# Substitutions in a nanobody against a bacterial cysteine-rich CPCC domain-containing protein

Target sequence: MRKDWFEWYVNELGKAKKWVKFRARYLCPCCFMPTLDERASYDICPICFWEDDGQDSDDADVVRYGPNSDYSLTEARINFNKLFTMYRKTEANIDLLALLRKRETGRRTLYEALQNAIESNSDDDWSIAMDIEVRYRELDFDS

Starting nanobody, numbered sequentially: EVQLVESGGGLVQAGGSLRLSCVASGILTDDLIMAWYRQPPGNERDWVATIYKGKAIYADSVKGRFTVSRDNAKNTLYLQMNSLEPEDTATYYCWDLFRDIWGQGTLVTVSS

Co-folded model of the target and the binder:
């Protein structure tokens, strides 16, 4: 189910930019979770930190030098699979990655709640995921 | 300052059961998002389960075998682990999302 969801997104929706909603949310093109209110509106995904400039699978290799600096979406996806964030592991990023590791548990908890809600497609599981998101965002306001 | 203390770990044969406890020094309420994580030897911490308002969600690897519960009167979070497998061997931690605090962990070893 989850593997099929990601393959479906990468091969179909992201290439065609035929963006659909899950429970009134668009999918983040980096981590594929329903975390975005709109596409191409520069919303920042709270899980992987990709700032959505409208890039997707059809132009994933392009580095735009916009809000995502010198990252392509292709690299961001690879980094997320390895490090649970869009950011690469470099000496310049050591402090950033250490900070993100302190907050990683909250991001993983939200990620798993969203995955569970996608798999079950139940209102209760979605409500749990949304409550976790609200609580996680409250934590981030003070940092 | 709130502290979390895990207990109940030990050595168990494959197929066996253990119940872990996480006692908080502060008040637990259903409004708190609490989770269990585990760290297998030599590996990163993995998510096990989350509980919020009496509802729990579980990692695929433990669904049907593990159950999270909360007893607010005792300030205690529980993890009931049934049908244990050697790959469940890990140090188990409880975690409070809002306070971003961890317990010290309790070691579970499942022998084949």
């Amino acid at each position: 189910m989850r593997k099929d969801w990601f393959e479906w997104y990468v091969n179909e929706l992201g290439k065609a930019k035929k963006w659909v909603k899950f429970r009134a949310r668009y999918l983040c093109p980096c981590c594929f979770m329903p975390t975005l209110d709109e596409r191409a509106s520069y919303d920042i995904c709270p899980i992987c930190f990709w700032e959505d400039d409208g890039q997707d699978s059809d132009d994933a290799d392009v580095v735009r030098y916009g809000p995502n600096s010198d990252y392509s979406l292709t690299e961001a996806r690879i980094n997320f699979n390895k490090l649970f964030t869009m950011y690469r592991k470099t000496e310049a990023n050591i402090d950033l990655l250490a900070l993100l590791r302190k907050r990683e548990t909250g991001r993983r908890t939200l990620y798993e709640a969203l995955q569970n809600a996608i798999e079950s497609n139940s209102d209760d599981d979605w409500s749990i995921a949304m409550d976790i998101e609200v609580r996680y965002r409250e934590l981030d306001f003070d940092s | 300052e709130v502290q979390l203390v895990e207990s109940g770990g030990g050595l168990v044969q494959a197929g066996g059961s253990l119940r872990l406890s996480c006692v908080a020094s502060g008040i637990l309420t259903d409004d708190l998002i609490m989770a269990w994580y585990r760290q297998p030897p030599g590996n990163e911490r993995d998510w096990v389960a989350t509980i919020y308002k009496g509802k729990a969600i579980y990692a695929d690897s433990v669904k049907g075998r593990f159950t999270v519960s909360r007893d607010n009167a005792k300030n205690t979070l529980y993890l009931q682990m049934n049908s244990l497998e050697p790959e469940d061997t890990a140090t188990y931690y409880c975690w409070d999302l809002f306070r971003d605090i961890w317990g010290q962990g309790t070691l579970v070893t499942v022998s084949s």

All structures and changes in binding were computed rather than measured.

## 1. Position 100

With tyrosine in place of Asp100 in CDR3, the binder was predicted to far outbind the starting nanobody, and it became the working design. Aspartate had made no steady contact. Tyrosine packed against the target's Arg103, Leu139 and Phe141 and hydrogen-bonded to the backbone of Lys102, Arg103 and Gly106, suggesting that it reached unused surface.

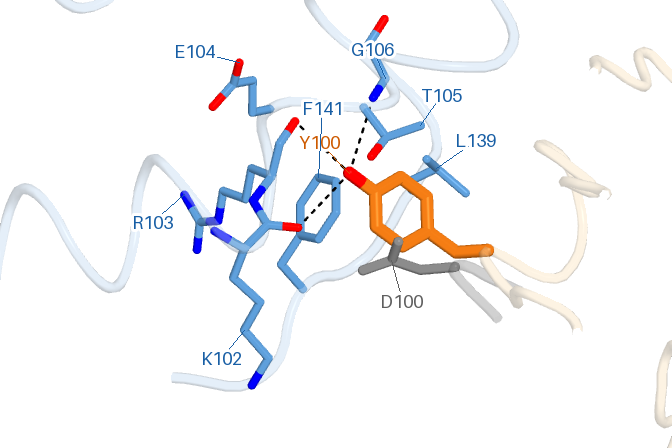
Tyrosine in place of Asp100 near target Arg103, Leu139 and Phe141, with the old side chain gray, the new orange and target residues blue. Each close-up shows one of several predicted models, with close polar atoms joined by dashes; the discussion ignores those that don't recur across predictions.

## 2. Positions 55 and 57

Given arginine in place of Lys55 and phenylalanine in place of Ile57, both in CDR2, predicted binding rose sharply, and both were kept. The pose shifted, and the salt bridge from position 55 moved from target Asp124 to Asp125. Isoleucine had touched target Ala113 and Asn116, whereas the broader ring lay across Thr109, Glu112, Ala113 and Ile132.

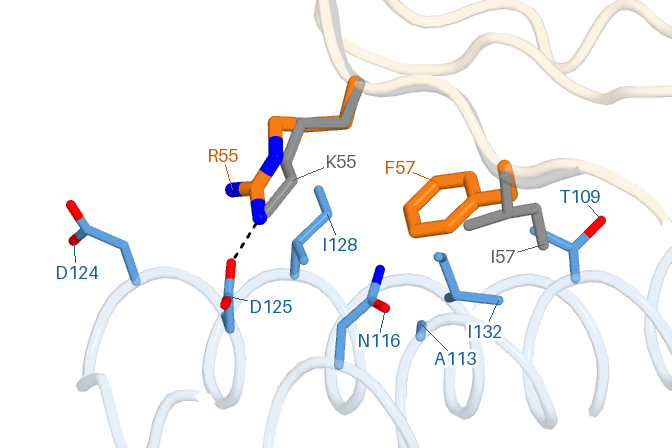
Arginine and phenylalanine in place of Lys55 and Ile57 near target Asp125 and Ala113, with the old binder laid onto the new pose.

## 3. Position 52

Bearing glutamine in place of Tyr52 in CDR2, the binder was predicted to bind far more weakly. Tyrosine had packed against target Ile128, Asp131 and Ile132 and hydrogen-bonded to Asp131 and Arg135. No reliable pose emerged with glutamine, which perhaps could not replace the ring's flat surface.

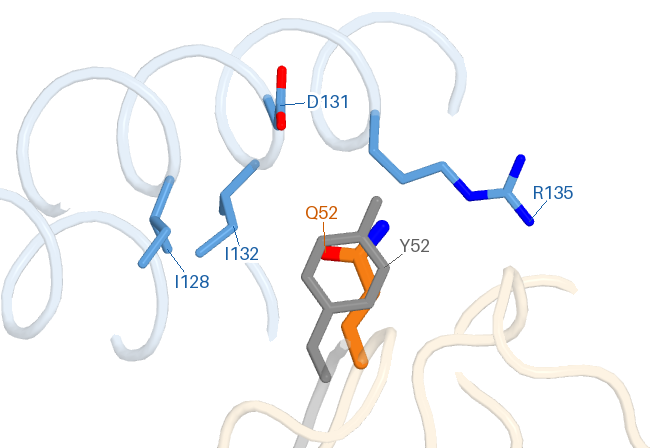
Glutamine in place of Tyr52 near target Ile128, Asp131, Ile132 and Arg135.

## 4. Positions 52, 58, 97 and 98

Phenylalanine in place of Tyr52 and Tyr58, with aspartate in place of Leu97 and Phe98, gave a predicted gain in affinity, and this became the working design. Phe52 preserved the ring's packing without the hydrogen bonds, while position 58 still only grazed target Glu112. In CDR3, Asp97 retained target Thr105 but lost Leu139, and Asp98 traded hydrophobic packing for a salt bridge with target Arg135. No single substitution could be credited.

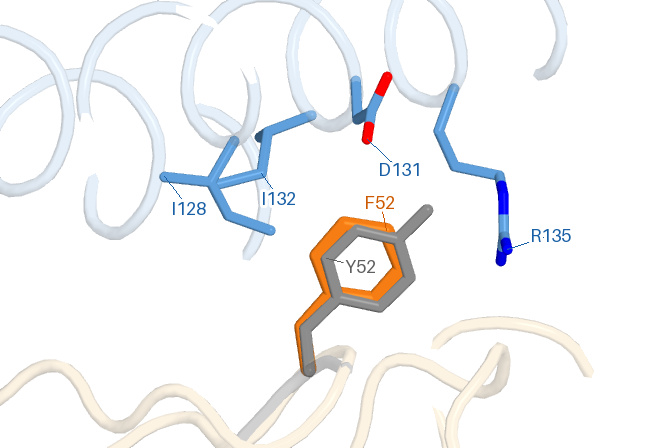
Phenylalanine in place of Tyr52 near target Ile128, Asp131, Ile132 and Arg135.

## 5. Positions 53, 55, 57 and 95

Glutamate in place of Lys53 and Arg55, with tyrosine in place of Phe57 and Trp95, made a binder predicted to be looser than the working design. The salt bridges to target Asp131 and Asp125 disappeared, plausibly because acid now faced acid. Tyr57 kept the ring's contacts, but Tyr95 lost tryptophan's hydrogen bond to target Thr105.

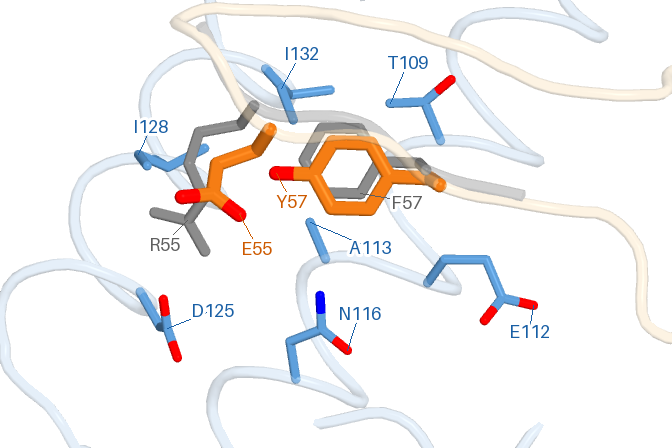
Glutamate and tyrosine in place of Arg55 and Phe57 near target Asp125, Ile128 and Ala113.

## 6. Position 53

With arginine in place of Lys53, the binder was predicted to track the working design closely, and lysine was retained. Both residues packed against target Ile128 and paired with Asp131, so either base appeared adequate, although arginine also approached the like-charged target Arg135.

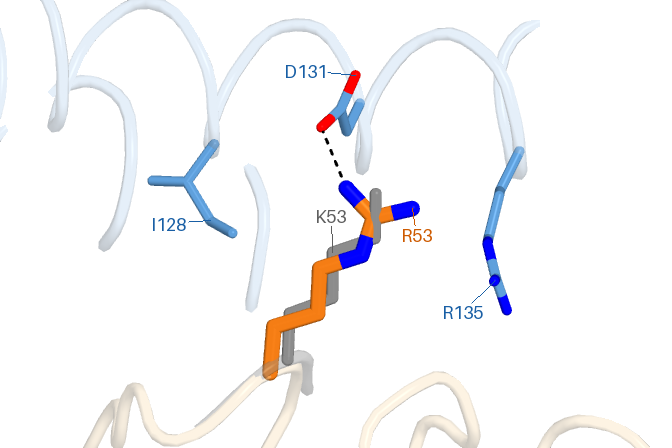
Arginine in place of Lys53 near target Ile128, Asp131 and Arg135.

## 7. Position 57

Given isoleucine in place of Phe57, predicted binding dropped steeply. The side chain left target Thr109, Glu112 and Ile132 for Asn116 and Ile128, retaining only Ala113. The pose shifted, and the binder's Tyr37 lost its hydrogen bonds to target Thr105. This isolated reversal suggested that the ring had contributed to the gain in design 2.

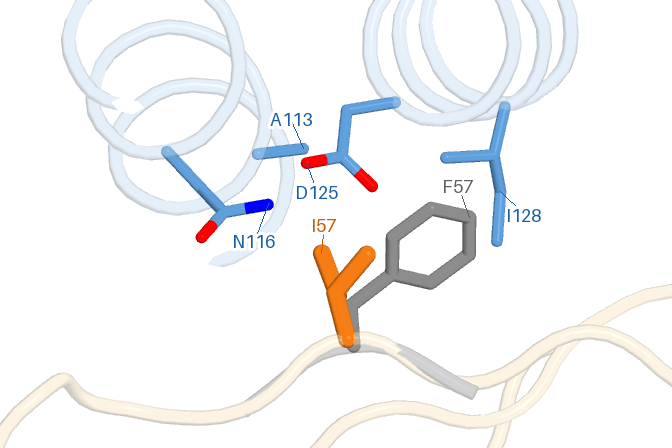
Isoleucine in place of Phe57 near target Ala113, Asn116 and Ile128, with the old binder laid onto the new pose.

## 8. Position 97

Bearing lysine in place of Asp97, the binder was predicted to bind much less strongly. Lysine left target Thr105 for Glu138 and Leu139, and the binder's Glu44 lost its salt bridge to target Arg101. A long, positive side chain may have fitted poorly near target Arg135.

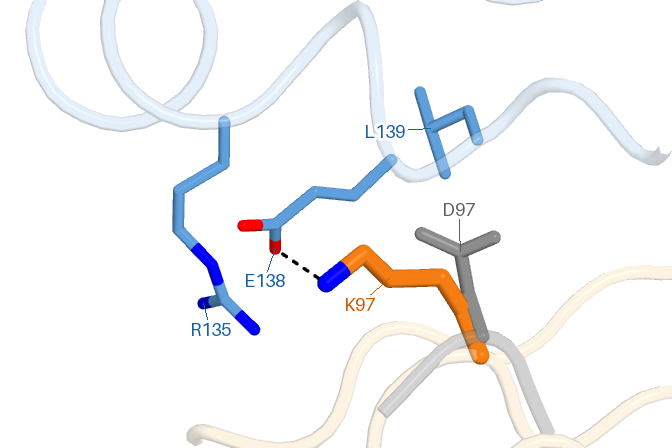
Lysine in place of Asp97 near target Arg135, Glu138 and Leu139, with the old binder laid onto the new pose.

## 9. Positions 52, 57, 58 and 98

Tyrosine in place of Phe52, arginine in place of Phe57, tryptophan in place of Phe58 and asparagine in place of Asp98 gave a large predicted loss of affinity. Without a dependable pose, the cause remained uncertain, although both the ring at 57 and the charge that had paired with target Arg135 were gone.

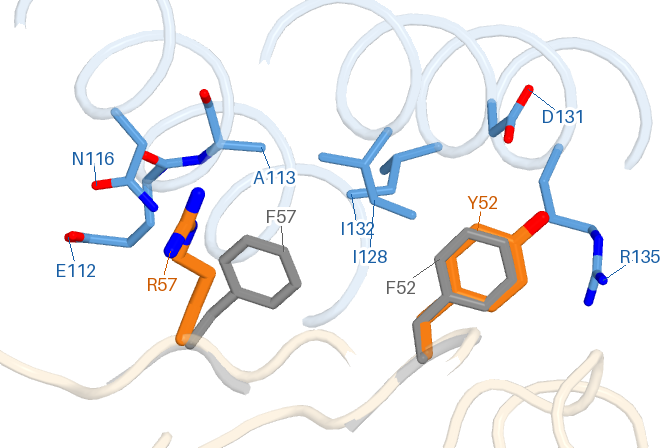
Tyrosine and arginine in place of Phe52 and Phe57 near target Ala113 and Ile132, with the variant laid onto the earlier design's pose.

## 10. Position 57

Asparagine in place of Phe57 made a binder predicted to be far looser than the working design. It touched target Glu112 and hydrogen-bonded to Asn116, but lost Thr109, Ala113 and Ile132. One polar bond apparently could not compensate for the ring's packing.

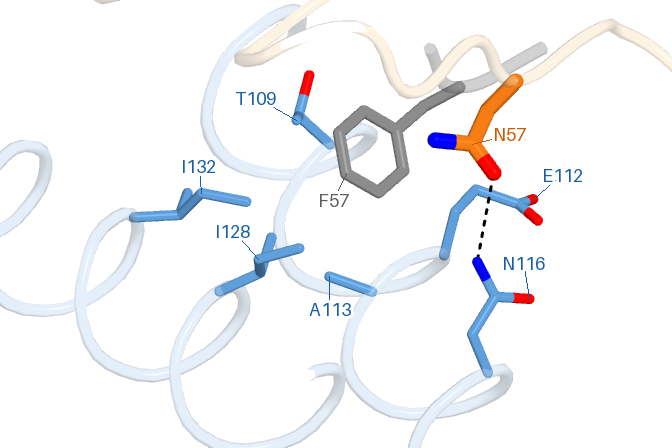
Asparagine in place of Phe57 near target Glu112, Ala113 and Asn116.

## 11. Positions 33, 52, 57 and 58

With threonine in place of Ile33, tryptophan in place of Phe52, alanine in place of Phe57 and glutamate in place of Phe58, the binder was predicted to fall far short of the working design. Of the target residues that the rings at 52 and 57 had covered, Trp52 retained only Ile132 and Ala57 only Glu112. Thr33 in CDR1 loosened the contact with target Arg135, while position 58 remained peripheral. Lost packing was a plausible cause.

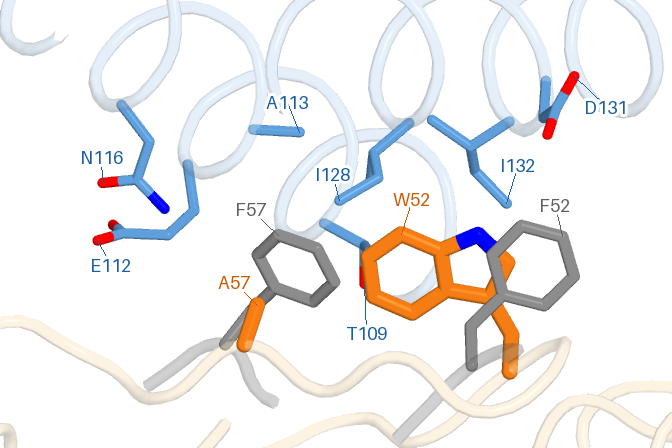
Tryptophan and alanine in place of Phe52 and Phe57 near target Glu112 and Ile132.

## 12. Positions 53 and 57

Given histidine in place of Lys53 and lysine in place of Phe57, predicted binding fell sharply. No pose could be assigned with confidence. Histidine, usually uncharged, would be a weaker partner for target Asp131, and lysine lacked the flat face that had covered target Ala113 and Ile132, but these effects were not separated.

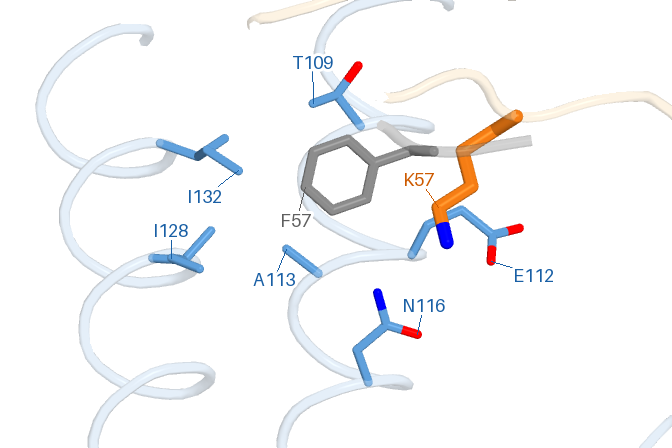
Lysine in place of Phe57 near target Thr109, Glu112, Ala113 and Ile132.

## 13. Position 100

Bearing phenylalanine in place of Tyr100, the binder was predicted to bind about as strongly, and tyrosine was retained. In the working design, tyrosine now only brushed target Leu139, and phenylalanine similarly brushed Lys102. The hydroxyl therefore seemed dispensable at this stage.

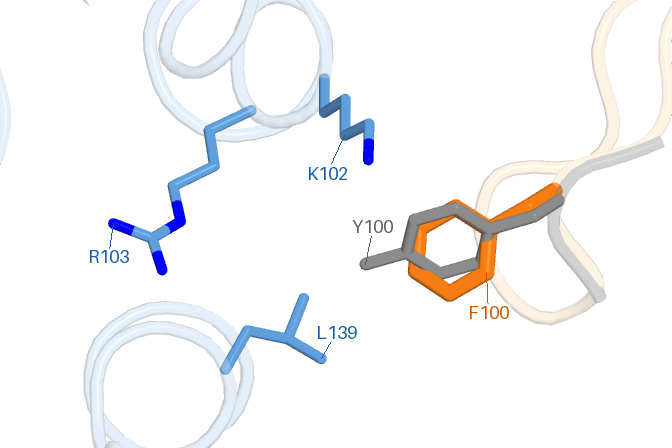
Phenylalanine in place of Tyr100 near target Lys102, Arg103 and Leu139.

## 14. Positions 52, 57, 97 and 100

Histidine in place of Phe52, isoleucine in place of Phe57, phenylalanine in place of Asp97 and aspartate in place of Tyr100 gave a large predicted loss of affinity. In a shifted pose, His52 held only target Asp131, and Asp100 had no steady partner. Phe97 packed widely, including against target Tyr136 and Leu139, yet did not rescue a design containing Ile57, already unfavorable on its own.

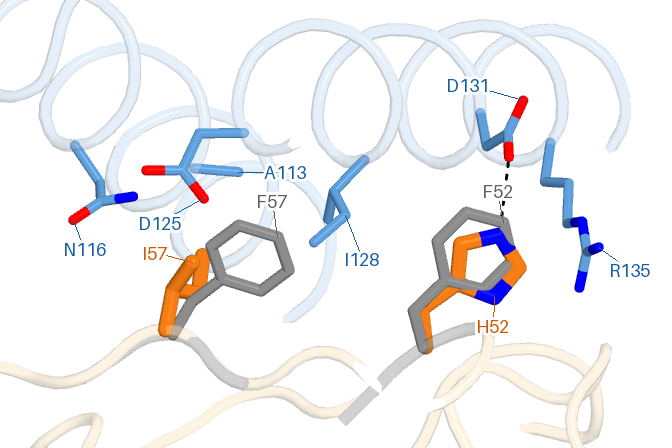
Histidine and isoleucine in place of Phe52 and Phe57 near target Asp131 and Ala113, with the old binder laid onto the new pose.

## 15. Positions 52, 53, 55 and 97

Tyrosine in place of Phe52, arginine in place of Lys53, lysine in place of Arg55 and phenylalanine in place of Asp97 made a binder predicted to be much looser. Both bases kept their salt bridges, and Tyr52 added hydrogen bonds to target Asp131 and Arg135. Phe97 left target Thr105 for Arg135 and Leu139, and the binder's Trp95 lost its hydrogen bond to Thr105. These contacts did not readily explain so large a loss.

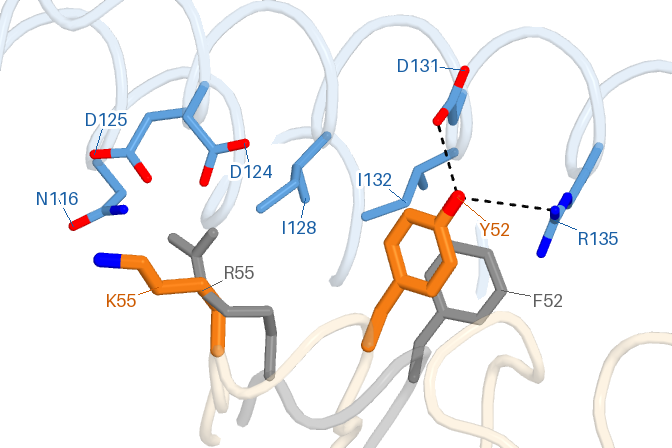
Tyrosine and lysine in place of Phe52 and Arg55 near target Asp125, Asp131 and Arg135.

## 16. Positions 57 and 97

With tyrosine in place of Phe57 and phenylalanine in place of Asp97, the binder was predicted to underperform the working design. Tyr57 preserved the ring's contacts, and Phe97 kept target Thr105 while adding Gly106, Arg135, Tyr136 and Leu139. The binder's Asp60 lost its packing against target Arg2, but the contacts offered no clear explanation.

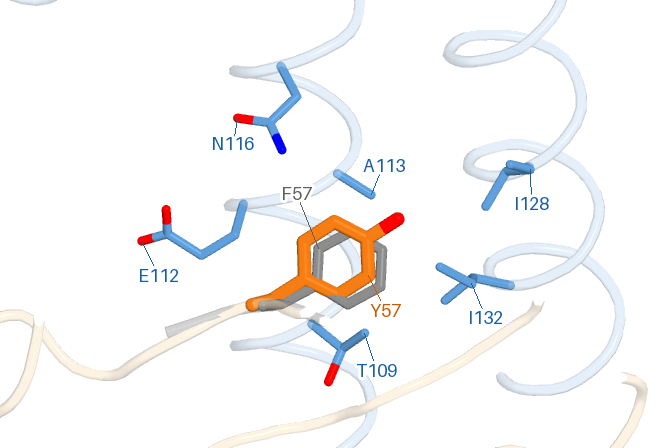
Tyrosine in place of Phe57 near target Thr109, Glu112, Ala113 and Ile132.

## 17. Positions 35 and 97

Given serine in place of Ala35 and arginine in place of Asp97, predicted binding dropped steeply. Serine lost alanine's faint contact with target Thr105. Arginine also left Thr105, reaching target Tyr136 and Leu139 and forming a salt bridge with Asp140. The resemblance to design 8 suggested that a long base was unsuitable here, although serine's share was unknown.

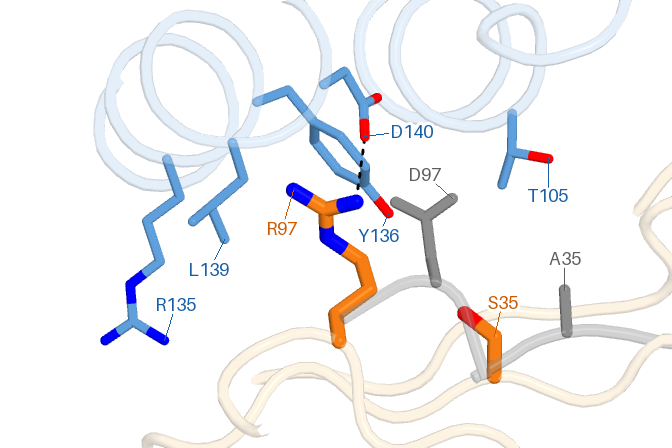
Serine and arginine in place of Ala35 and Asp97 near target Thr105, Leu139 and Asp140.

## The resulting design and the target's preferences

Design 4 was the best overall, with a confidently modelled interface and predicted binding far stronger than at the start.

Final sequence: EVQLVESGGGLVQAGGSLRLSCVASGILTDDLIMAWYRQPPGNERDWVATIFKGRAFFADSVKGRFTVSRDNAKNTLYLQMNSLEPEDTATYYCWDDDRYIWGQGTLVTVSS

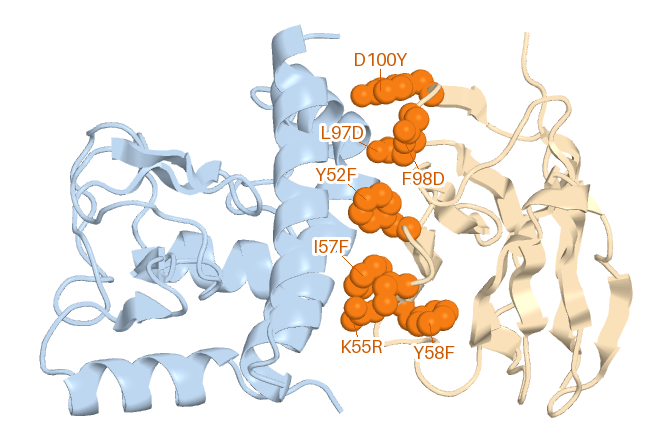
The final complex, with the target pale blue, the binder pale orange and side chains that differ from the start as orange spheres.

The predictions favored two aromatic rings in CDR2 against the target's helices: Phe57 over Thr109, Glu112, Ala113 and Ile132, and Phe52 over Ile128, Asp131, Ile132 and Arg135. Around these, the favored binder offered complementary charges, with bases at 53 and 55 facing target Asp131 and Asp125, and Asp98 facing target Arg135. Its Tyr37 and Trp95 hydrogen-bonded to target Thr105, and its Thr50 to target Thr109. Either tyrosine or phenylalanine served at position 100, and the short Asp97 was preferred to lysine.

The predictions disfavored non-aromatic residues at 57, glutamine at 52 and long bases at 97. Acids at 53 and 55, phenylalanine at 97 and tyrosine at 57 also appeared only in designs predicted to be weaker, but none was tested alone.